Engineer: The target is a bacterial copper-binding protein, and a minibinder is being redesigned against it.
Target sequence: MNTTTLKVTGMSCGSCVRHVNAALAALDGVVQVDVELASGIVRVRGDAEPQALVTALDEAGYPAEPIAEAPAAPAKKTGCGGSSGCCCR
Starting binder: SPMMRALRYLIKLLDNMIANDLDAEFLVNILRRRAEREPPEVIMIYIDRILDRADELEKEADEDKKRIIREYKRALERLKEEVKRRMQ

Predicted structure:
């Protein structure tokens, strides 16, 4: 069982979440769909191919692309927060 | 076949949408997007099979669900007439 993470553009409302859930849940191999509306991140558990997920969302009007796990806040910082050298310590 | 895979997906989508009380226009818009890439004869086949499934679901549904399914059928019948005009 795999987890595929997608970045979906155009999700701005609660009904978009329901639409995305319905479109993905209809695909063979999809077990669970988790949609984070604020971030536009969708996590899909199951055996569906990432491209099949992208295609289904595109047809539903929600362009998407696969990404690595939802990225944490940017890890590369050239400097720490100002006065204390926080990333240095 | 590609057509049969598409039919299986659309039927499952219908089942899910009705179970979750989603509006028929979402399905109609998906079919309209497919119509941009597929011949109208194929789209007609999709619509007919989706209507057949909706009839099956209506027979087993309670009255509240029957109302929702009838909205789907009306929307799909309107789309079917639109597609039929494009086939002339």
């Amino acid at each position: 069982m795999n987890t595929t993470t997608l970045k979906v553009t155009g999700m701005s409302c609660g009904s978009c979440v329901r639409h995305v859930n319905a479109a993905l849940a209809a695909l063979d191999g999809v077990v669970q769909v988790d949609v984070e509306l604020a971030s536009g991140i969708v996590r899909v558990r199951g055996d569906a191919e990432p491209q099949a997920l992208v295609t289904a969302l595109d047809e539903a009007g929600y362009p998407a692309e696969p990404i690595a796990e939802a990225p944490a806040a940017p890890a590369k910082k050239t400097g720490c927060g100002g006065s204390s050298g926080c990333c240095c310590r | 076949s590609p057509m049969m895979r598409a039919l299986r997906y659309l039927i499952k989508l219908l089942d899910n949408m009705i179970a979750n009380d989603l509006d028929a226009e979402f399905l109609v818009n998906i079919l309209r997007r497919r119509a941009e890439r597929e011949p109208p004869e194929v789209i007609m086949i999709y619509i007919d099979r989706i209507l057949d499934r909706a009839d099956e679901l209506e027979k087993e549904a309670d009255e509240d669900k029957k109302r929702i399914i009838r909205e789907y059928k009306r929307a799909l019948e309107r789309l079917k007439e639109e597609v039929k005009r494009r086939m002339q």

Analyst: Everything here is computed: the structures are modelled, and the outcomes are predictions of binding taken from a model's interface score, not measurements.

Engineer: First swap, N16I. N16 is on the binder's helix 1 and makes only slight contact with target A22, A25 and A26. Is the variant a tighter or a looser binder than the starting design?

Analyst: Tighter, by prediction, so I16 is carried forward. I16 packs against all three alanines, while binder K12 loses its salt bridge with target D28. A greasy side chain probably suits this alanine surface better than a polar one.

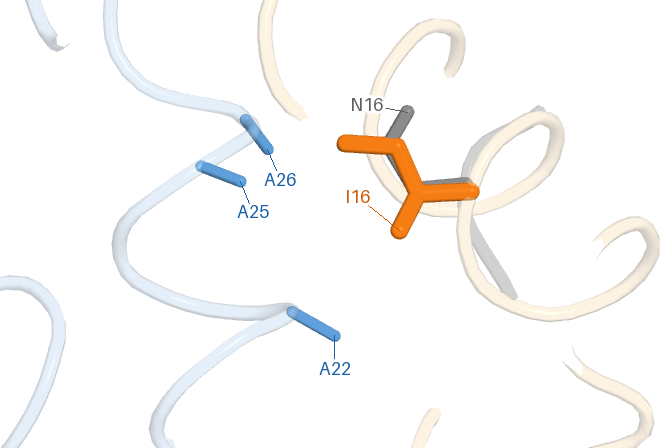
Close-up of N16I, with the old side chain in gray, the new one in orange and target residues A22, A25 and A26 in blue. Dashes in these pictures mark polar contacts in a single prediction; some don't hold up in repeat predictions, and the text doesn't count them.

Engineer: Next, L13N and R34K together. On helix 1, L13 packs on target A22 and A26; on helix 2, R34 packs on target E59 and forms a salt bridge with it. Would the pair be a gain or a loss for binding?

Analyst: A loss, and a large one, by prediction; both swaps are dropped. The model doesn't settle on a trustworthy pose, so the new contacts can't be read. N13 puts a polar group where a greasy one met alanines, which may hurt, but the pair doesn't show which swap does the damage.

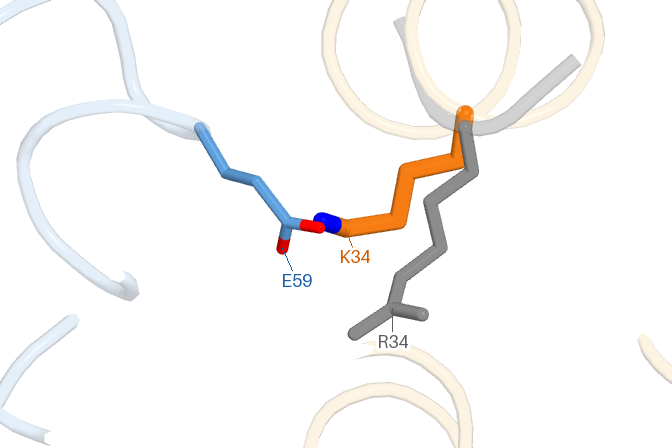
Close-up of R34K, laid onto the earlier design's pose, with target residue E59.

Engineer: Now I30N. I30 is on helix 2 and packs on target A60. Is this an improvement over the running best?

Analyst: No, it's a predicted step backward, and I30 stays. N30 has only marginal contact with target E59 and A60. Binder F26 picks up packing on target A23, but that doesn't rescue the variant. The likely reason is that a polar side chain gives up greasy contact with A60.

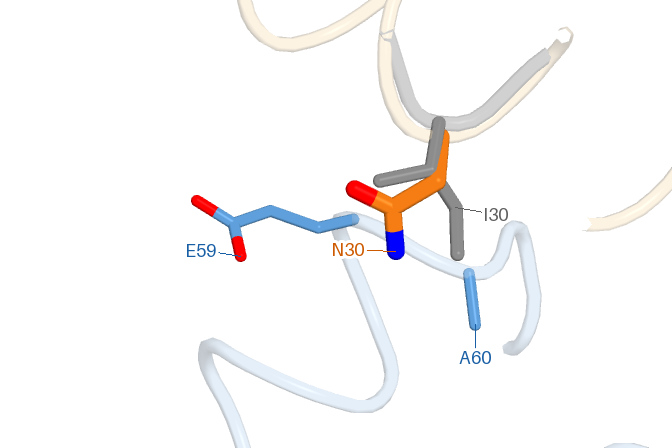
Close-up of I30N, with target residues E59 and A60.

Engineer: N20Q, then. N20 is near the end of helix 1, and its backbone hydrogen-bonds to target R18. What is the expected affinity change?

Analyst: None to speak of, so the running best keeps N20. Q20 makes the same backbone hydrogen bond. Since the side chain isn't what makes that contact, it makes sense that changing it matters little.

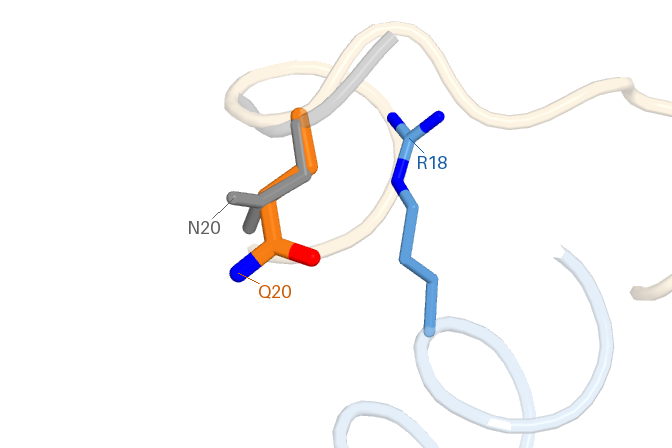
Close-up of N20Q, with target residue R18.

Engineer: Two swaps on helix 2: F26Y and I30V. F26 packs on target H19 and A60, and I30 packs on A60. What happens to binding when the binder carries both?

Analyst: Binding probably deteriorates, and badly, so neither is kept. Y26 actually gains contacts: it still packs on H19 and A60, adds A23, and its side chain hydrogen-bonds to the backbone of H19. Binder R33 also gains a hydrogen bond to the backbone of target D58. V30, though, only grazes E59 and A60. Its smaller side chain may be part of the problem, but the contacts don't account for so large a drop, and the two swaps aren't separated.

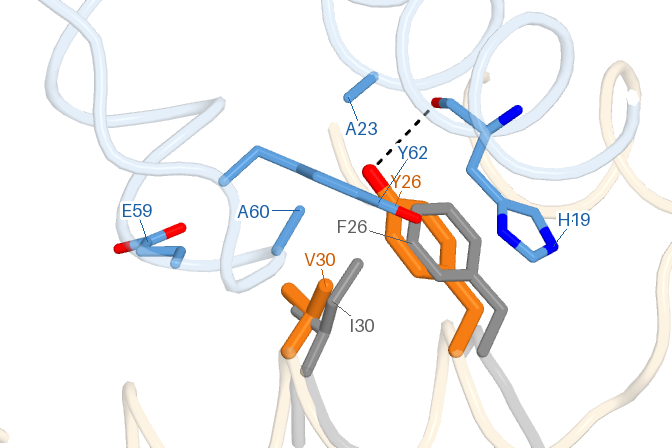
Close-up of F26Y and I30V, with target residues H19, A23, E59, A60 and Y62.

Engineer: D48N is on helix 3, where D48 has no steady contact with the target. Tighter or looser than the running best?

Analyst: Neither; predicted affinity matches the reference, and D48 stays. N48 has no steady contact either, so removing the charge here probably has little to act on.

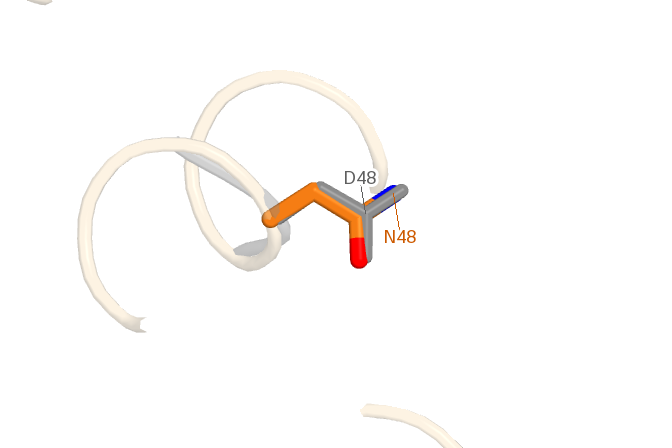
Close-up of D48N, where no target residue is close enough to be drawn.

Engineer: Y9L, on helix 1. The Y9 side chain hydrogen-bonds to the backbone of target A23 and packs on A23, A26 and L27. Gain or loss?

Analyst: A large predicted loss, so Y9 stays. L9 packs only on L27. Leucine is greasy, but it has no hydroxyl to hydrogen-bond with, and it also loses the packing on A23 and A26.

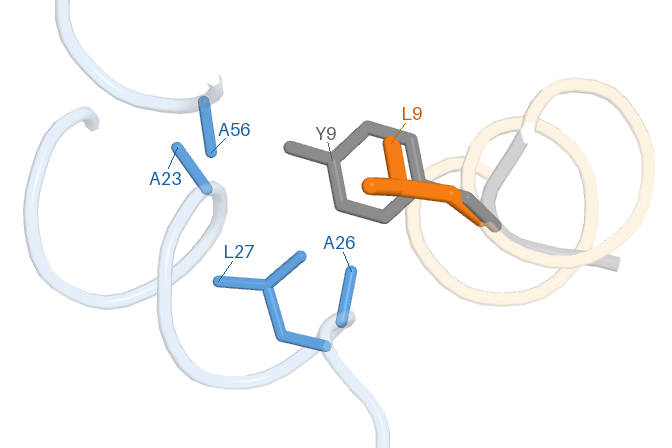
Close-up of Y9L, with target residues A23, A26, L27 and A56.

Engineer: K12R keeps the positive charge. K12, on helix 1, packs on target A26. Is the variant an improvement?

Analyst: No, it's predicted to be on par, and K12 stays. R12 still packs on A26 and adds a salt bridge with target D28. That extra contact brings no visible benefit, perhaps because the salt bridge is exposed to water.

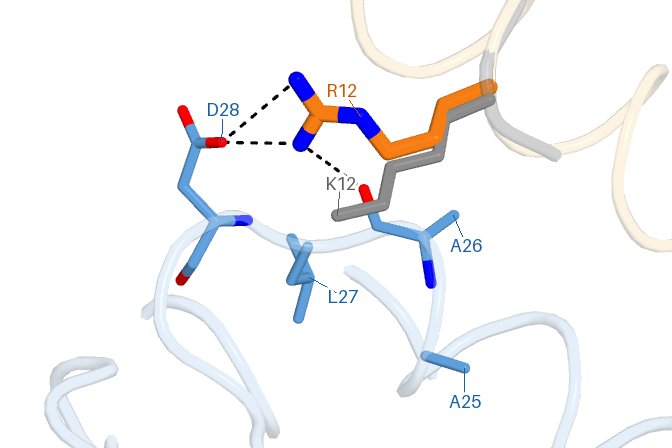
Close-up of K12R, with target residues A25, A26, L27 and D28.

Engineer: Another swap that keeps the charge: R37K, on helix 2. R37 forms a salt bridge with target E59. What affinity change is expected?

Analyst: None worth noting, and R37 stays. K37 has no steady target contact, while binder I30 gains packing on E59. The R37 salt bridge seems dispensable in the model.

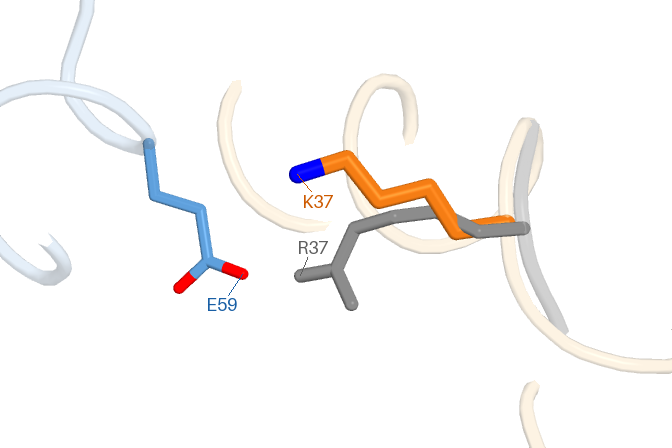
Close-up of R37K, with target residue E59.

Engineer: Now D23E with R33Y. D23, in the loop after helix 1, hydrogen-bonds to target H19. R33, on helix 2, packs on target E59, and its side chain hydrogen-bonds to E59's backbone. What happens to binding?

Analyst: Binding probably improves, and both swaps are carried forward. E23 keeps the hydrogen bond to H19. Y33 hydrogen-bonds to target D58 and packs on D58 and E59, while binder I30 gains packing on E59. The aromatic ring's added contact may help, but the pair alone can't assign the credit.

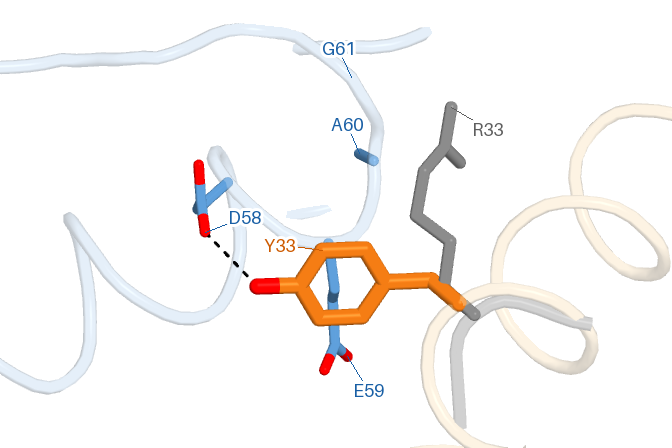
Close-up of R33Y, with target residues D58, E59, A60 and G61.

Engineer: Back to position 30 with I30E. I30 now packs on target E59 and A60. Is the variant tighter or looser?

Analyst: Looser by a wide margin, by prediction, so I30 stays. There is no reliable pose from which to read new contacts. A negative charge beside acidic E59 is a plausible cause.

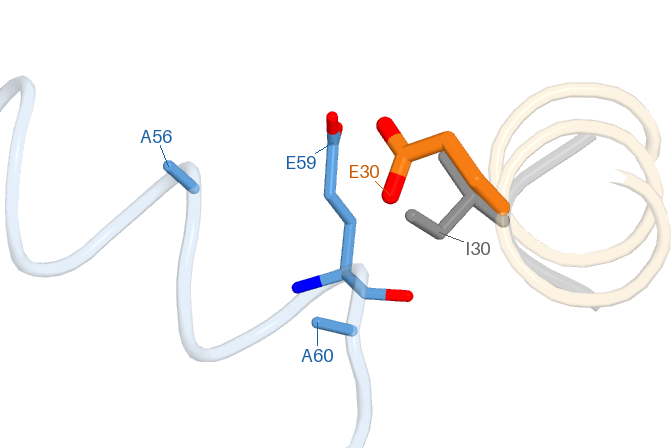
Close-up of I30E, laid onto the earlier design's pose, with target residues A56, E59 and A60.

Engineer: Y33R puts arginine back while keeping E23. Y33 hydrogen-bonds to target D58 and packs on D58 and E59. Gain or loss?

Analyst: Neither one, by prediction; Y33 stays. R33 returns to packing on E59 and hydrogen-bonding to its backbone, and I30 loses its packing on E59. With E23 present, tyrosine and arginine come out about level, so the earlier gain can't be pinned on Y33. E23 may account for much of it, although its listed contact is the same as D23's.

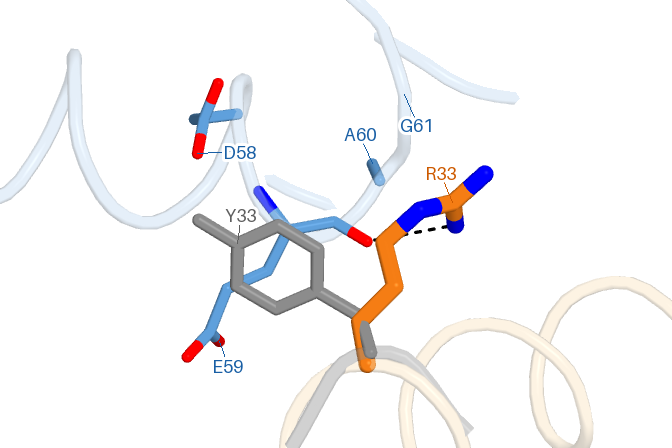
Close-up of Y33R, with target residues D58, E59, A60 and G61.

Engineer: R8K and I30F together. R8, on helix 1, forms a salt bridge with target D28, and I30 packs on target E59 and A60. Is this an improvement?

Analyst: No, it's a large predicted step backward, and both swaps are dropped. K8 keeps the charge but is only marginally in contact with D28. F30 still packs on E59 and A60. The weakened contact at position 8 may contribute, but the contacts don't explain the size of the loss or separate the two swaps.

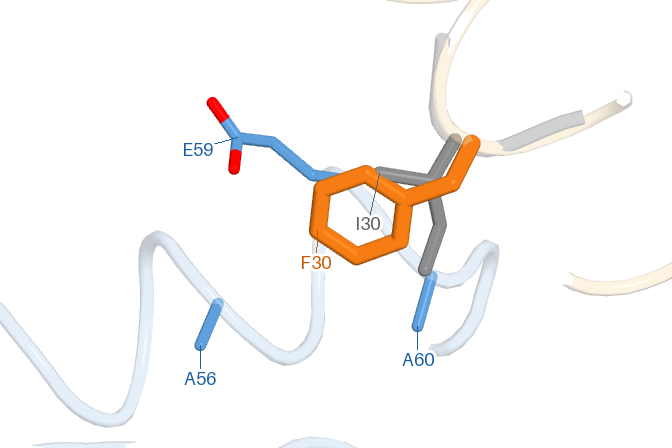
Close-up of I30F, with target residues A56, E59 and A60.

Engineer: I16V trims the residue that came in first. I16 packs on target A22, A25 and A26. What is the expected affinity change?

Analyst: Nothing significant, and I16 stays. V16 packs only on A22, yet the prediction holds level. Staying greasy may matter more here than the exact size.

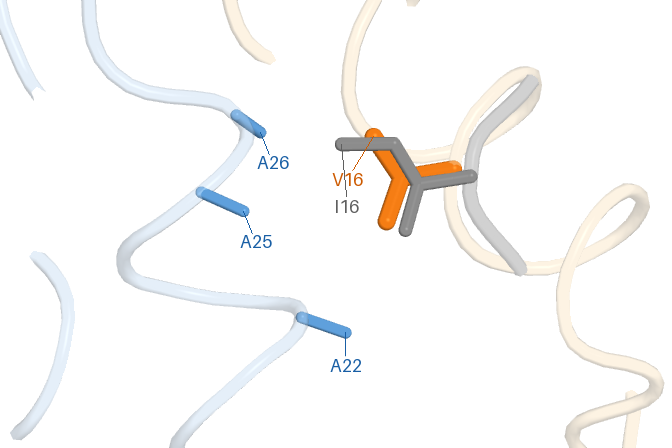
Close-up of I16V, with target residues A22, A25 and A26.

Engineer: Y9K with Y33M. Y9 has the contacts described before, with target A23, A26 and L27; Y33 touches target D58 and E59. What happens to binding?

Analyst: Binding probably deteriorates sharply, so both tyrosines stay. K9 packs on A26 and L27 and gains a salt bridge with E59, but loses A23. M33 packs on E59 and loses D58. Y9L was already very costly alone, so losing the tyrosine at position 9 is a likely contributor, though M33's share is unknown.

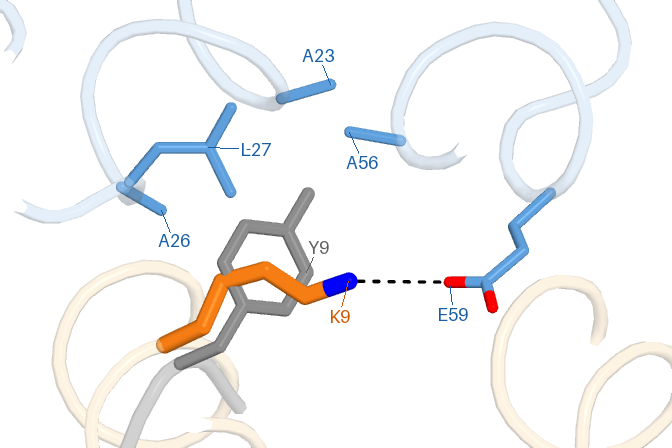
Close-up of Y9K, with target residues A23, A26, L27, A56 and E59.

Engineer: Last, N20Q with I30V. The N20 backbone hydrogen-bonds to target R18, and I30 packs on target E59 and A60. Tighter or looser?

Analyst: Looser, by prediction, and neither swap is kept. Q20 keeps its backbone hydrogen bond, V30 packs on E59 but not A60, and binder L22 loses packing on target H19. N20Q was neutral when tried alone, so suspicion falls on V30, whose smaller side chain reaches less of the target.

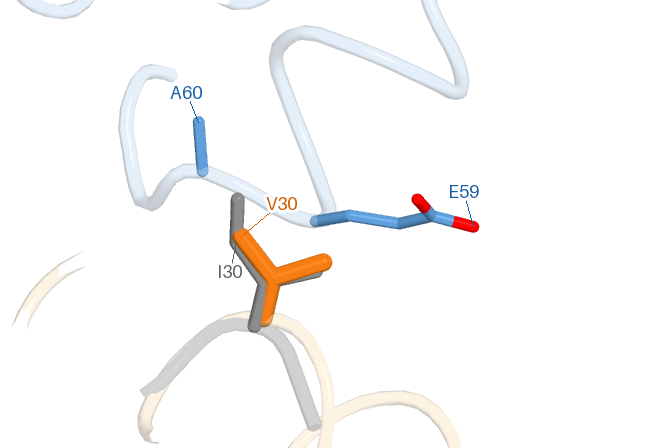
Close-up of I30V, with target residues E59 and A60.

Engineer: So which design ends up best?

Analyst: The one carrying N16I, D23E and R33Y, predicted to be far better than the start.
Final design: SPMMRALRYLIKLLDIMIANDLEAEFLVNILRYRAEREPPEVIMIYIDRILDRADELEKEADEDKKRIIREYKRALERLKEEVKRRMQ

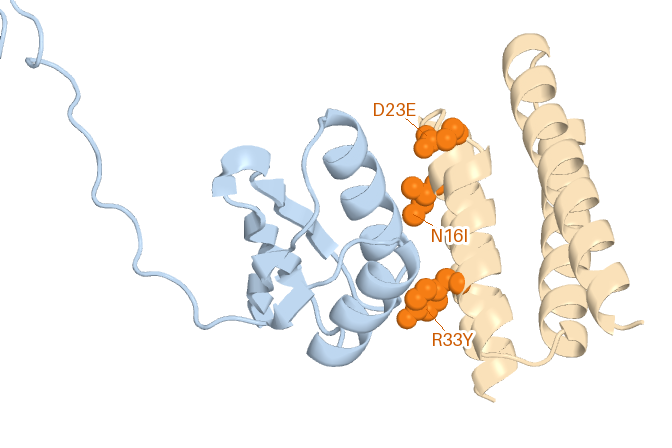
The whole final complex, with the target in pale blue, the binder in pale orange and the side chains that differ from the start as orange spheres.

Engineer: What does this target want from a binder?

Analyst: The predictions favor a greasy face on helix 1 against the target's alanines. Position 16 wants isoleucine or valine rather than asparagine, and L13 looks worth keeping, though L13N was tested only alongside R34K. Y9 is the clearest anchor: leucine fails there alone, and lysine fails in a pair.

On helix 2, position 30 wants isoleucine. Asparagine and especially glutamate lose alone; valine and phenylalanine appear only in losing pairs. F26 is best left alone, with the doubt that tyrosine was tried only beside I30V.

Near acidic D28 and E59, R8 and R34 are sensible to keep, though their lysine swaps were never isolated. Not every salt bridge pays: position 12 accepts lysine or arginine, and R37 can become lysine. Position 33 takes tyrosine or arginine equally well, and glutamate at 23 looks favorable. Positions 20 and 48 tolerate the swaps tried. Above all, avoid polar or acidic side chains at position 30, and avoid giving up the tyrosine at position 9.